The target is ribosomal protein S18-alanine N-acetyltransferase from a Candidatus Lokiarchaeota archaeon, possibly just one domain of it: MKIEKVKINDLNQINSLEKTTFKDDSFSKETIEQLLYNNTFFFKLLNSNEKIIGFVIVLEQERNTLNIISLLIKEGYRNMGLGSFLLNHVLMEVEKSQIFKRIILNVRTSNLSALKLYKNHDFRIIKEIDNYYRIGDNAFLMELKL

The starting design is a 93-residue minibinder: MSLAQQIIKLVNDTLPTLGLGDVPPKKNLIKAKQMLIKAKELVIEAKLSKYILEDVEEAIDEVQKIIDGIEPKKALKKAKLFAFDALDKFKGQ

In silico complex, binder last:
């Protein structure tokens, strides 16, 4: 398993993984292309066959705040510590830059595996937001201070 | 196509209309604004999360700032960020 920056040539593999995971709610291929050109960090997780089996997208918001907008591990590769492996890579790169103050994200309150992942990396729940997602689902806003 | 699917398409399509690089021509900004206004109307009709509505409204405001010449590179980045945030709130887990 290895982690590399996503390249423009990865568009089709990234889009395929996005579509398989989120189906009708997925980012469009054109939206993924926008994220390839407009991101702070966009890393891919590769298996031993050089296939993309996960990715993470991080965007900068105001006041030196990073937002993890997506962290995705392909079904069949989950519960192997690969989410932690990918997240640790982001944290290492953020530490190198020395300019960011915090990392935030939103996660469904029902997504217990994602909650465990982020808590194990010292993210704290700072707020529960009622009806954050399209129909009725709540989110935890989570934060890691740097 | 459901109201949610129409909104997702409109917001997704706003992004290529705004382009990949520099501030696009005014005709593209007007088109993007019209698409976001339509998306806003559908969000209200569908009675979706106020946070989706807020993202779409903020994206409209940022596109208007570009049209008005107010910090256009910053406003372009922010318009796209609000569009991404709106789209993310539709993803089913």
């Amino acid at each position: 398993m290895k982690i590399e920056k996503v390249k423009i040539n990865d568009l089709n593999q990234i889009n395929s993984l996005e579509k398989t995971t989120f189906k009708d709610d997925s980012f469009s291929k054109e939206t993924i292309e926008q994220l390839l050109y407009n991101n702070t960090f966009f890393f891919k997780l590769l298996n031993s066959n050089e296939k993309i089996i996960g990715f993470v997208i991080v965007l900068e918001q105001e006041r030196n705040t990073l937002n993890i907008i997506s962290l995705l591990i392909k079904e069949g590769y989950r519960n192997m510590g690969l989410g932690s492996f990918l997240l640790n890579h982001v944290l290492m790169e953020v530490e190198k830059s020395q300019i960011f103050k915090r990392i935030i994200l939103n996660v469904r309150t029902s997504n217990l595996s994602a909650l465990k992942l982020y808590k194990n990396h010292d993210f704290r729940i700072i707020k529960e937001i009622d009806n954050y997602y399209r129909i009725g689902d709540n989110a935890f806003l989570m934060e890691l201070k740097l | 196509m459901s109201l949610a699917q129409q909104i997702i398409k409109l917001v997704n399509d706003t992004l290529p209309t705004l382009g990949l690089g520099d501030v696009p021509p005014k005709k593209n900004l007007i088109k993007a604004k019209q698409m976001l206004i339509k998306a806003k109307e559908l969000v209200i009709e569908a009675k979706l999360s106020k946070y989706i509505l807020e993202d779409v409204e903020e994206a409209i405001d940022e596109v208007q700032k570009i049209i008005d010449g107010i910090e256009p590179k910053k406003a372009l980045k922010k318009a796209k960020l609000f569009a991404f945030d709106a789209l993310d709130k539709f993803k089913g887990q």

The site includes a target helix bearing T31, Q34 and Y37, the loop from D24 to S28, strand residues such as L59 and I69, and a loop containing Y132 and R134. The binder meets it mainly with helices 1 and 4 and nearby loops. All structures and binding effects described here come from computation, and none has been measured.

Each mutant is built on, and compared with, the best design so far. Mutations are always in the binder, and target residues are marked as such.

Q: What happens with A4->D in helix 1 and L48->A in a loop?

A: Predicted affinity is about the same, and neither mutation is kept. D4 forms a salt bridge with target R134, which alanine only grazes. However, the binder's L48, I52 and F90 all stop packing against that arginine, so gain and loss may cancel.

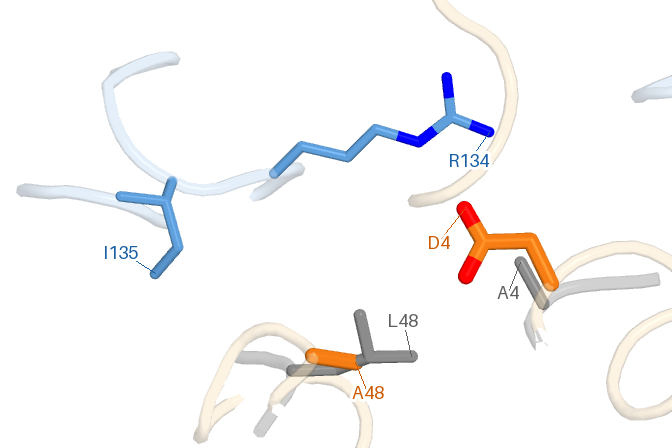
A4->D and L48->A near target R134 and I135, with old side chains in gray, new ones in orange and target residues in blue. Dashes in these pictures mark polar contacts in a single prediction; only those that persist from model to model count as bonds in the text.

Q: How does the binder respond to L20->Y, in the loop after helix 1, with I52->D in helix 3?

A: The pair is predicted to weaken binding greatly and is dropped. L20 normally rests against target E33, Q34 and Y37, and I52 against target R134. The mutant has no reliable modelled placement, so neither the larger ring nor the new charge can be singled out.

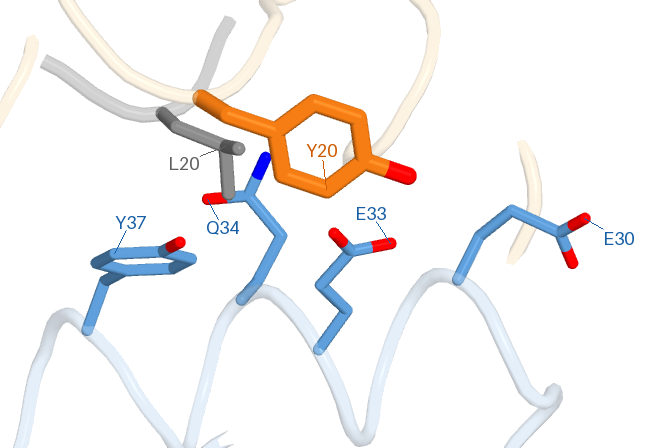
L20->Y beside target E30, E33, Q34 and Y37.

Q: What about L48->A with D88->V in helix 4?

A: Predicted affinity is higher, and this becomes the best design so far. A48 gives up leucine's contact with target R134. V88 settles against target F27 and I69, which aspartate hardly reaches. A nonpolar side chain plausibly suits that greasy patch better than a charge, though valine is not tried alone.

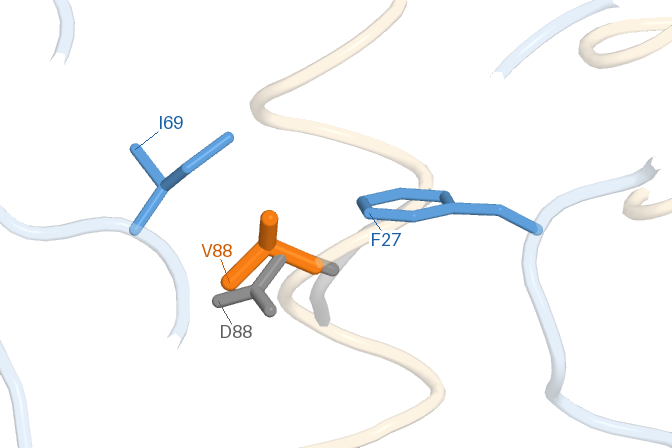
D88->V with target F27 and I69.

Q: What does N12->Y do in helix 1?

A: By the model, the mutant is far less likely to bind, so N12 stays. Its amide hydrogen-bonds to target T31 and to both the side chain and backbone of target S28. Tyrosine yields no trustworthy pose, probably because a bulky ring cannot fit this close polar network.

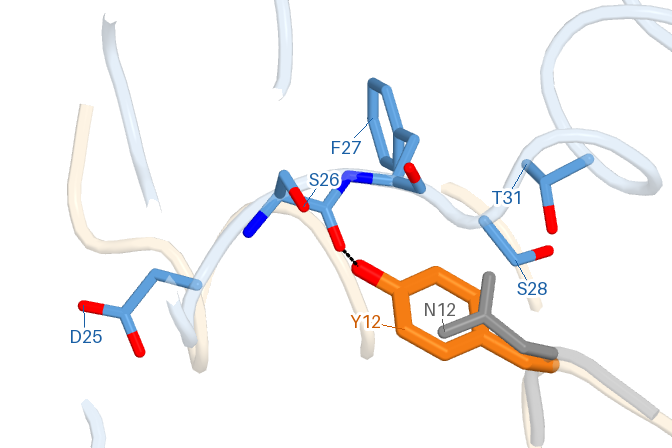
N12->Y among target D25, S26, F27, S28 and T31.

Q: How do L15->I in helix 1 and K91->H in helix 4 fare?

A: They are predicted to destabilize the complex severely, and both are discarded. I15 still lies against target T31 and Q34 but loses the backbone hydrogen bond to Q34. H91 keeps contact with target F22 and F27, while lysine's salt bridge to target E18 becomes a hydrogen bond. Histidine is shorter and mostly uncharged, which may matter, but either mutation could be responsible.

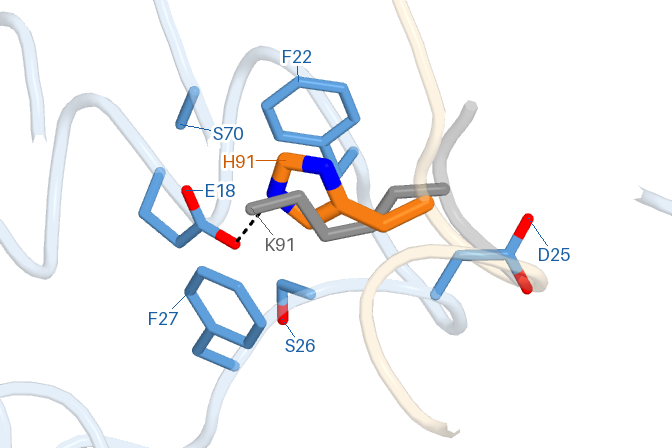
K91->H with target E18, F22, D25, S26, F27 and S70.

Q: And K27->E in helix 2 with K91->R?

A: This pair is predicted to strengthen binding, and both mutations are carried forward. Binder position 27 has no lasting target contact before or after. R91 retains the salt bridge to target E18 and the packing on F22 and F27, and trades contacts with target D25 and R108 for a hydrogen bond to S70. Arginine's extra hydrogen-bond donors offer a likely explanation, although E27 may contribute indirectly.

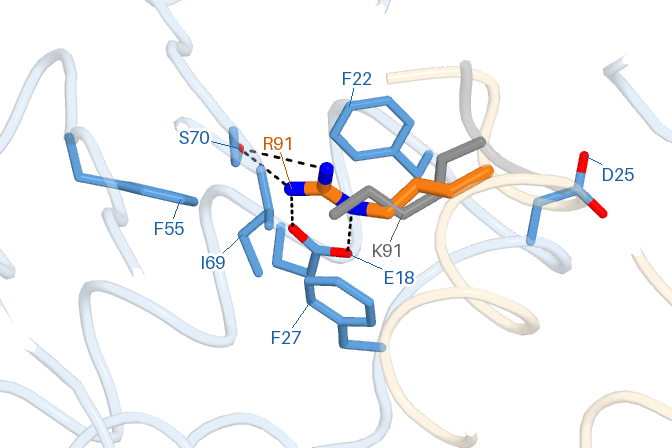
K91->R with target E18, F22, D25, F27, F55, I69 and S70.

Q: What is the effect of L15->K?

A: Predicted affinity is much lower, and leucine is retained. K15 still touches target Q34 but loses target T31 and the backbone hydrogen bond to Q34. The binder's nearby G19 and L20 also shed contacts with that helix, suggesting that leucine's shape helps seat the whole segment.

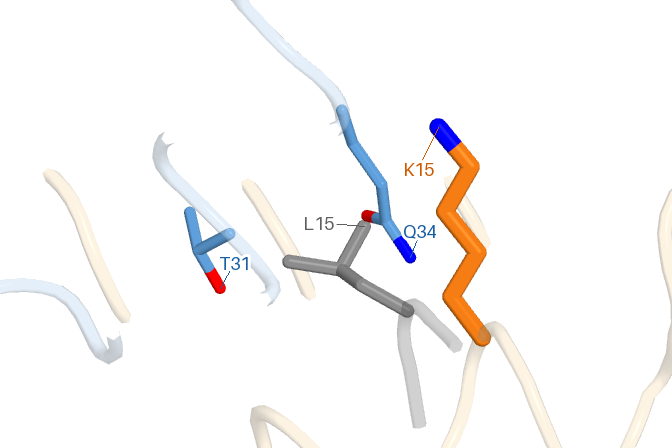
L15->K beside target T31 and Q34.

Q: What follows from G19->P, in the loop after helix 1, with F90->A in helix 4?

A: The predicted effect is strongly negative, and the mutant is set aside. G19 hydrogen-bonds through its backbone to target Q34, whereas proline, rigid and lacking a backbone NH, only brushes it. A90 replaces the ring's packing on target R134 with a backbone hydrogen bond. Either change could account for the decline.

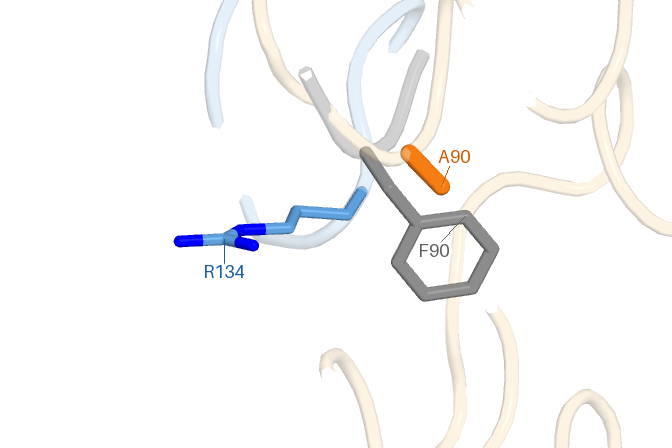
F90->A next to target R134.

Q: What does A4->D do on its own in the current design?

A: It is predicted to stabilize the complex, giving a new best design so far. D4 again pairs with target R134, while the binder's I52 and F90 stop packing there and F90 bonds to it through the backbone instead. The binder's terminal Q93 also gains hydrogen bonds to target I68 and S70. Charge pairing probably helps, and since A48 is already present, this time there is no leucine contact to lose.

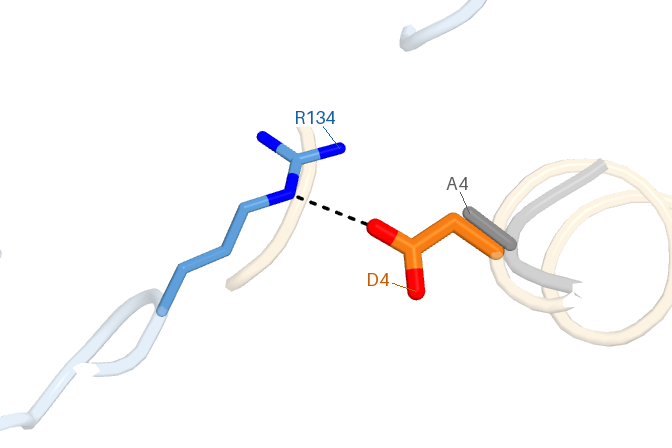
A4->D with target R134.

Q: How does L15->T combine with F90->R?

A: Predicted affinity is lower, so neither is adopted. The smaller T15 keeps its contacts with target Q34 but no longer reaches target T31. R90 gains a salt bridge to target D25, yet sits close to the positive target R134. Lost packing and charge repulsion are both plausible costs.

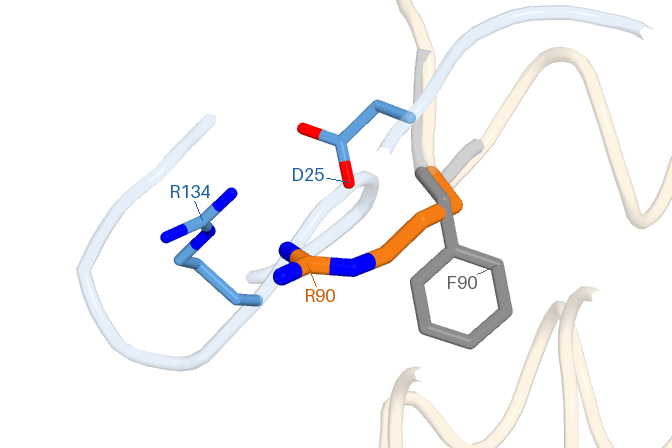
F90->R with target D25 and R134.

Q: What about K89->Y in helix 4 with Q93->W at the C-terminus?

A: The model makes binding much less likely, and the pair is rejected. Y89 lies along target Y132, Y133 and R134 but lacks lysine's hydrogen bond to Y132. Q93 hydrogen-bonds to target I68, S70, L71 and Y118, whereas W93 merely leans on L71. Added ring surface appears to be poor compensation for those polar contacts.

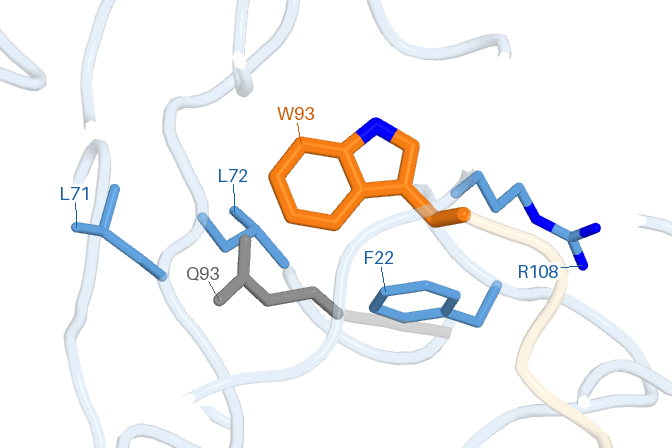
Q93->W near target F22, L71, L72 and R108, with the old binder laid onto the new pose.

Q: Does I52->M in helix 3 change anything?

A: The predicted effect is neutral, and I52 remains. Isoleucine just skims target Y133, while the longer methionine reaches target R134. Meanwhile the binder's S49 loses its hydrogen bond to target Y132 and V88 leaves target I69, so contacts seem to be exchanged without net gain.

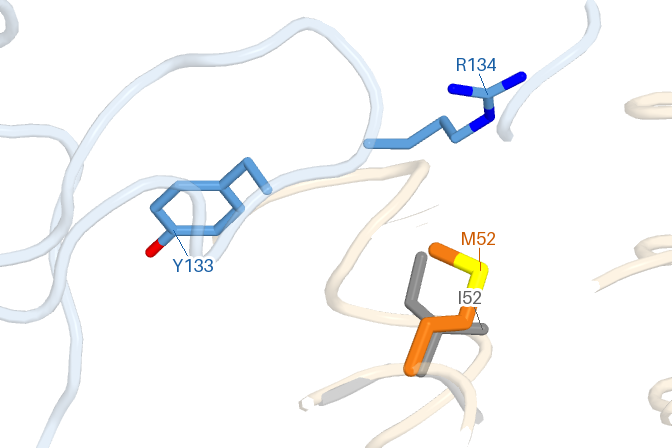
I52->M beside target Y133 and R134.

Q: What comes of L81->R in helix 4?

A: Predicted binding hardly changes, so L81 stays. Arginine preserves the packing against target L59 and adds hydrogen bonds to target Q61 and the E60 backbone. The binder's F84 loses its own contact with L59, which may offset those additions.

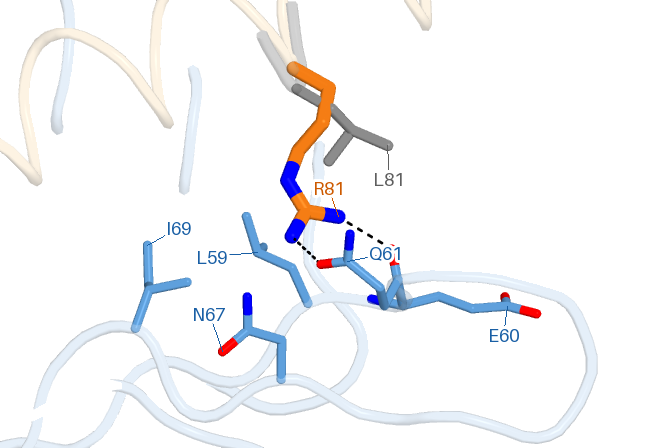
L81->R with target L59, E60, Q61, N67 and I69.

Q: How do L20->F and K80->V in helix 4 perform together?

A: They are predicted to weaken binding and are not carried forward. F20 covers the same target residues as leucine: E33, Q34 and Y37. Valine cannot make lysine's hydrogen bond to target Q34 and scarcely contacts it. That is the more visible loss, though the ring may also fit less well.

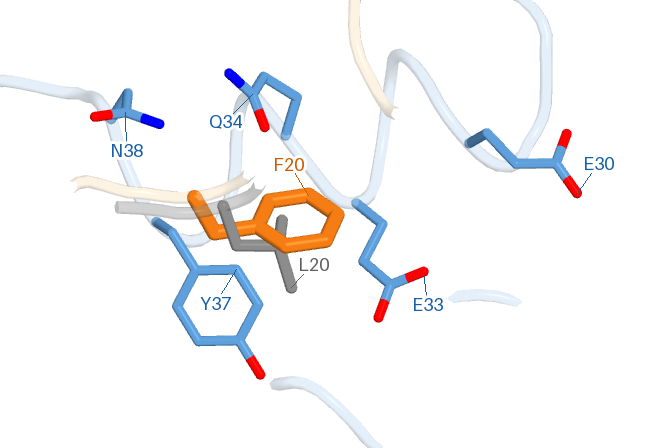
L20->F with target E30, E33, Q34, Y37 and N38.

Q: What happens with K89->R?

A: Predicted affinity is essentially unchanged, and lysine is kept. R89 stays against target Y132 but loses the hydrogen bond to it and the contact with target Y133. The binder's F90 regains packing on target R134, perhaps making up the difference.

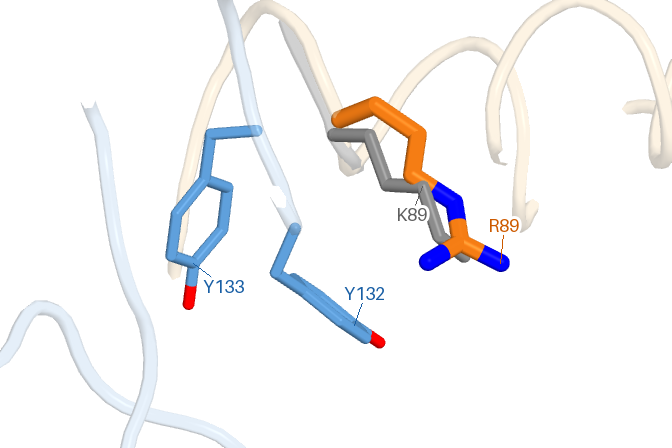
K89->R beside target Y132 and Y133.

Q: What is the result of I8->Q in helix 1 with K80->Y?

A: A large drop in affinity is predicted, and both are dropped. Q8 hydrogen-bonds to target D25, which isoleucine only grazes, and Y80 retains a hydrogen bond to target Q34 while adding packing. Yet the binder's L15 and G19 lose contacts with Q34, and P16 leaves target E30. The new side chains may displace this segment, though which one does so is unclear.

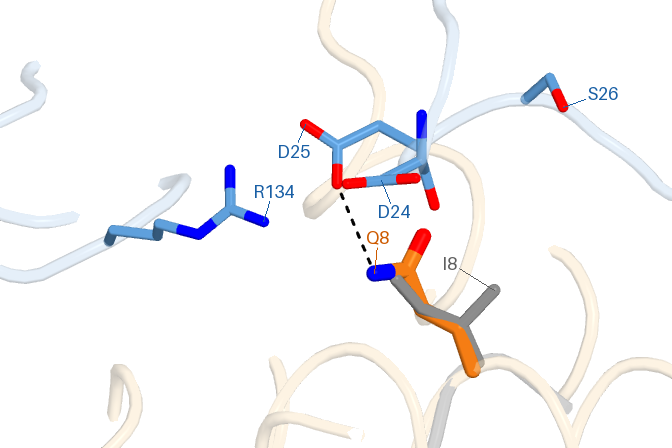
I8->Q near target D24, D25, S26 and R134.

Q: How about N12->Q with L29->A in helix 2?

A: The complex is predicted to be about as stable as before, so the best design so far stands. Q12 reproduces asparagine's hydrogen bonds to target S28 and T31 and also touches target F27. Binder position 29 has no persistent target contact either way. Set beside the tyrosine result, this suggests that position 12 suits an amide and tolerates a little extra length.

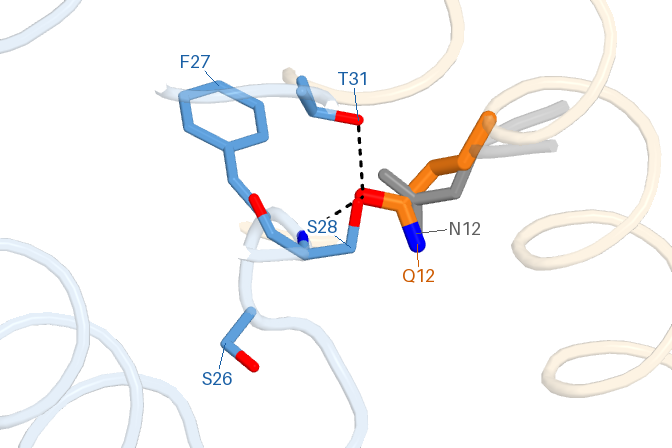
N12->Q with target S26, F27, S28 and T31.

Q: What do F84->L in helix 4 and Q93->R do?

A: Their predicted effect is negative, and neither is retained. F84 spans target T31, Q34, L35 and L59, while the smaller leucine reaches only L35. R93 forfeits glutamine's hydrogen bonds and makes just a glancing contact with target R108. Both positions lose contacts, so the cost cannot be assigned to one.

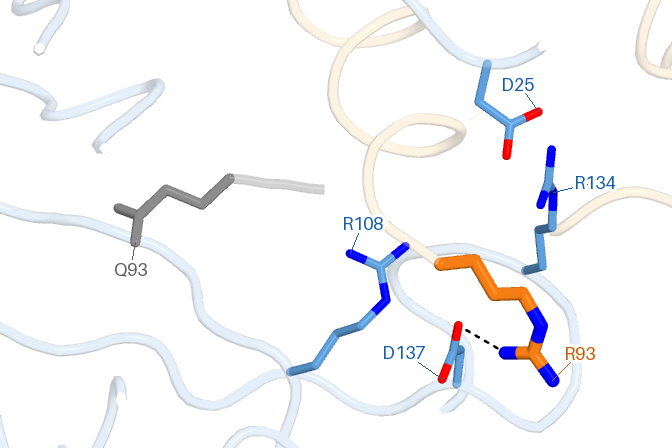
Q93->R near target D25, R108, R134 and D137, with the old binder laid onto the new pose.

Q: What happens when L81->I accompanies R91->L?

A: Predicted affinity falls sharply, and the mutant is discarded. I81 no longer rests on target L59. L91 touches target D25 and F27 but loses target F22, the salt bridge to E18 and the hydrogen bond to S70. The binder's N12 also lets go of target S28. As with histidine, the result is consistent with position 91 needing a long, positive side chain, though neither replacement is tried alone.

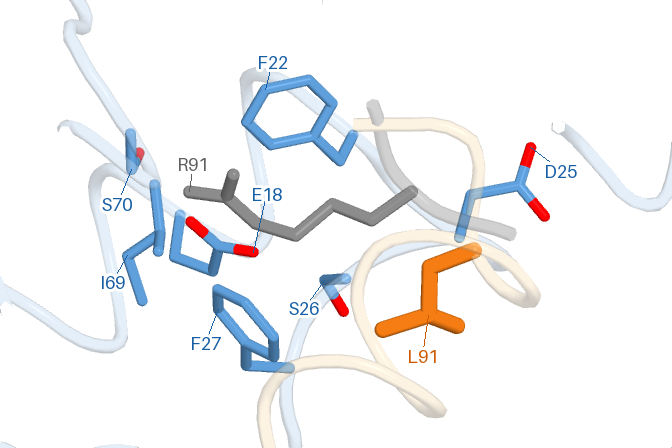
R91->L with target E18, F22, D25, S26, F27, I69 and S70.

Q: Which design is best overall?

A: It carries A4->D, K27->E, L48->A, D88->V and K91->R. It is predicted to bind far more strongly than the start, and its interface is modelled with confidence.

Its sequence is: MSLDQQIIKLVNDTLPTLGLGDVPPKENLIKAKQMLIKAKELVIEAKASKYILEDVEEAIDEVQKIIDGIEPKKALKKAKLFAFDALVKFRGQ

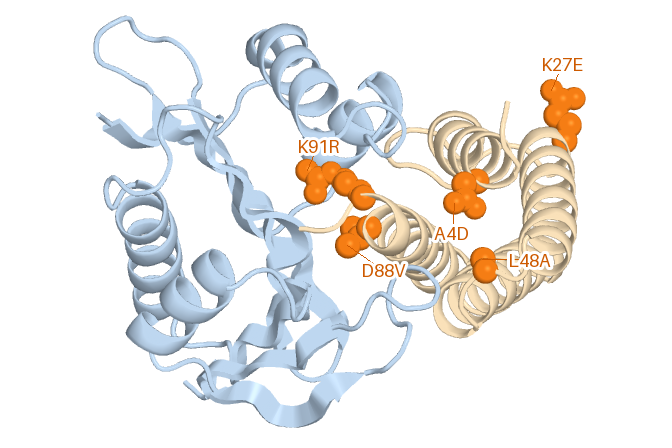
The whole final complex, with the target in pale blue, the binder in pale orange and side chains that differ from the start as orange spheres.

Q: What does this target want from a binder?

A: Along helix 4, the predictions favor a large aromatic at 84 against target L35 and L59, a nonpolar residue at 88 against target F27 and I69, and a long positive side chain at 91 that passes target F22 to pair with E18. Glutamine at 93 supplies hydrogen bonds around target S70. Most of this evidence comes from paired mutations.

On helix 1 and its loop, they favor aspartate at 4 for target R134, an amide at 12 for target S28 and T31, and leucine at 15. L15, G19, L20 and the binder's K80 gather around target Q34, and every mutant altering them has lower predicted affinity. There is more latitude for methionine at 52 and arginine at 81 or 89.

The predictions argue against a bulky ring at 12, lysine at 15, and combinations that remove the charge at 91 or the polar network at 93. A new contact offers little when it comes at the expense of those already holding the binder in place.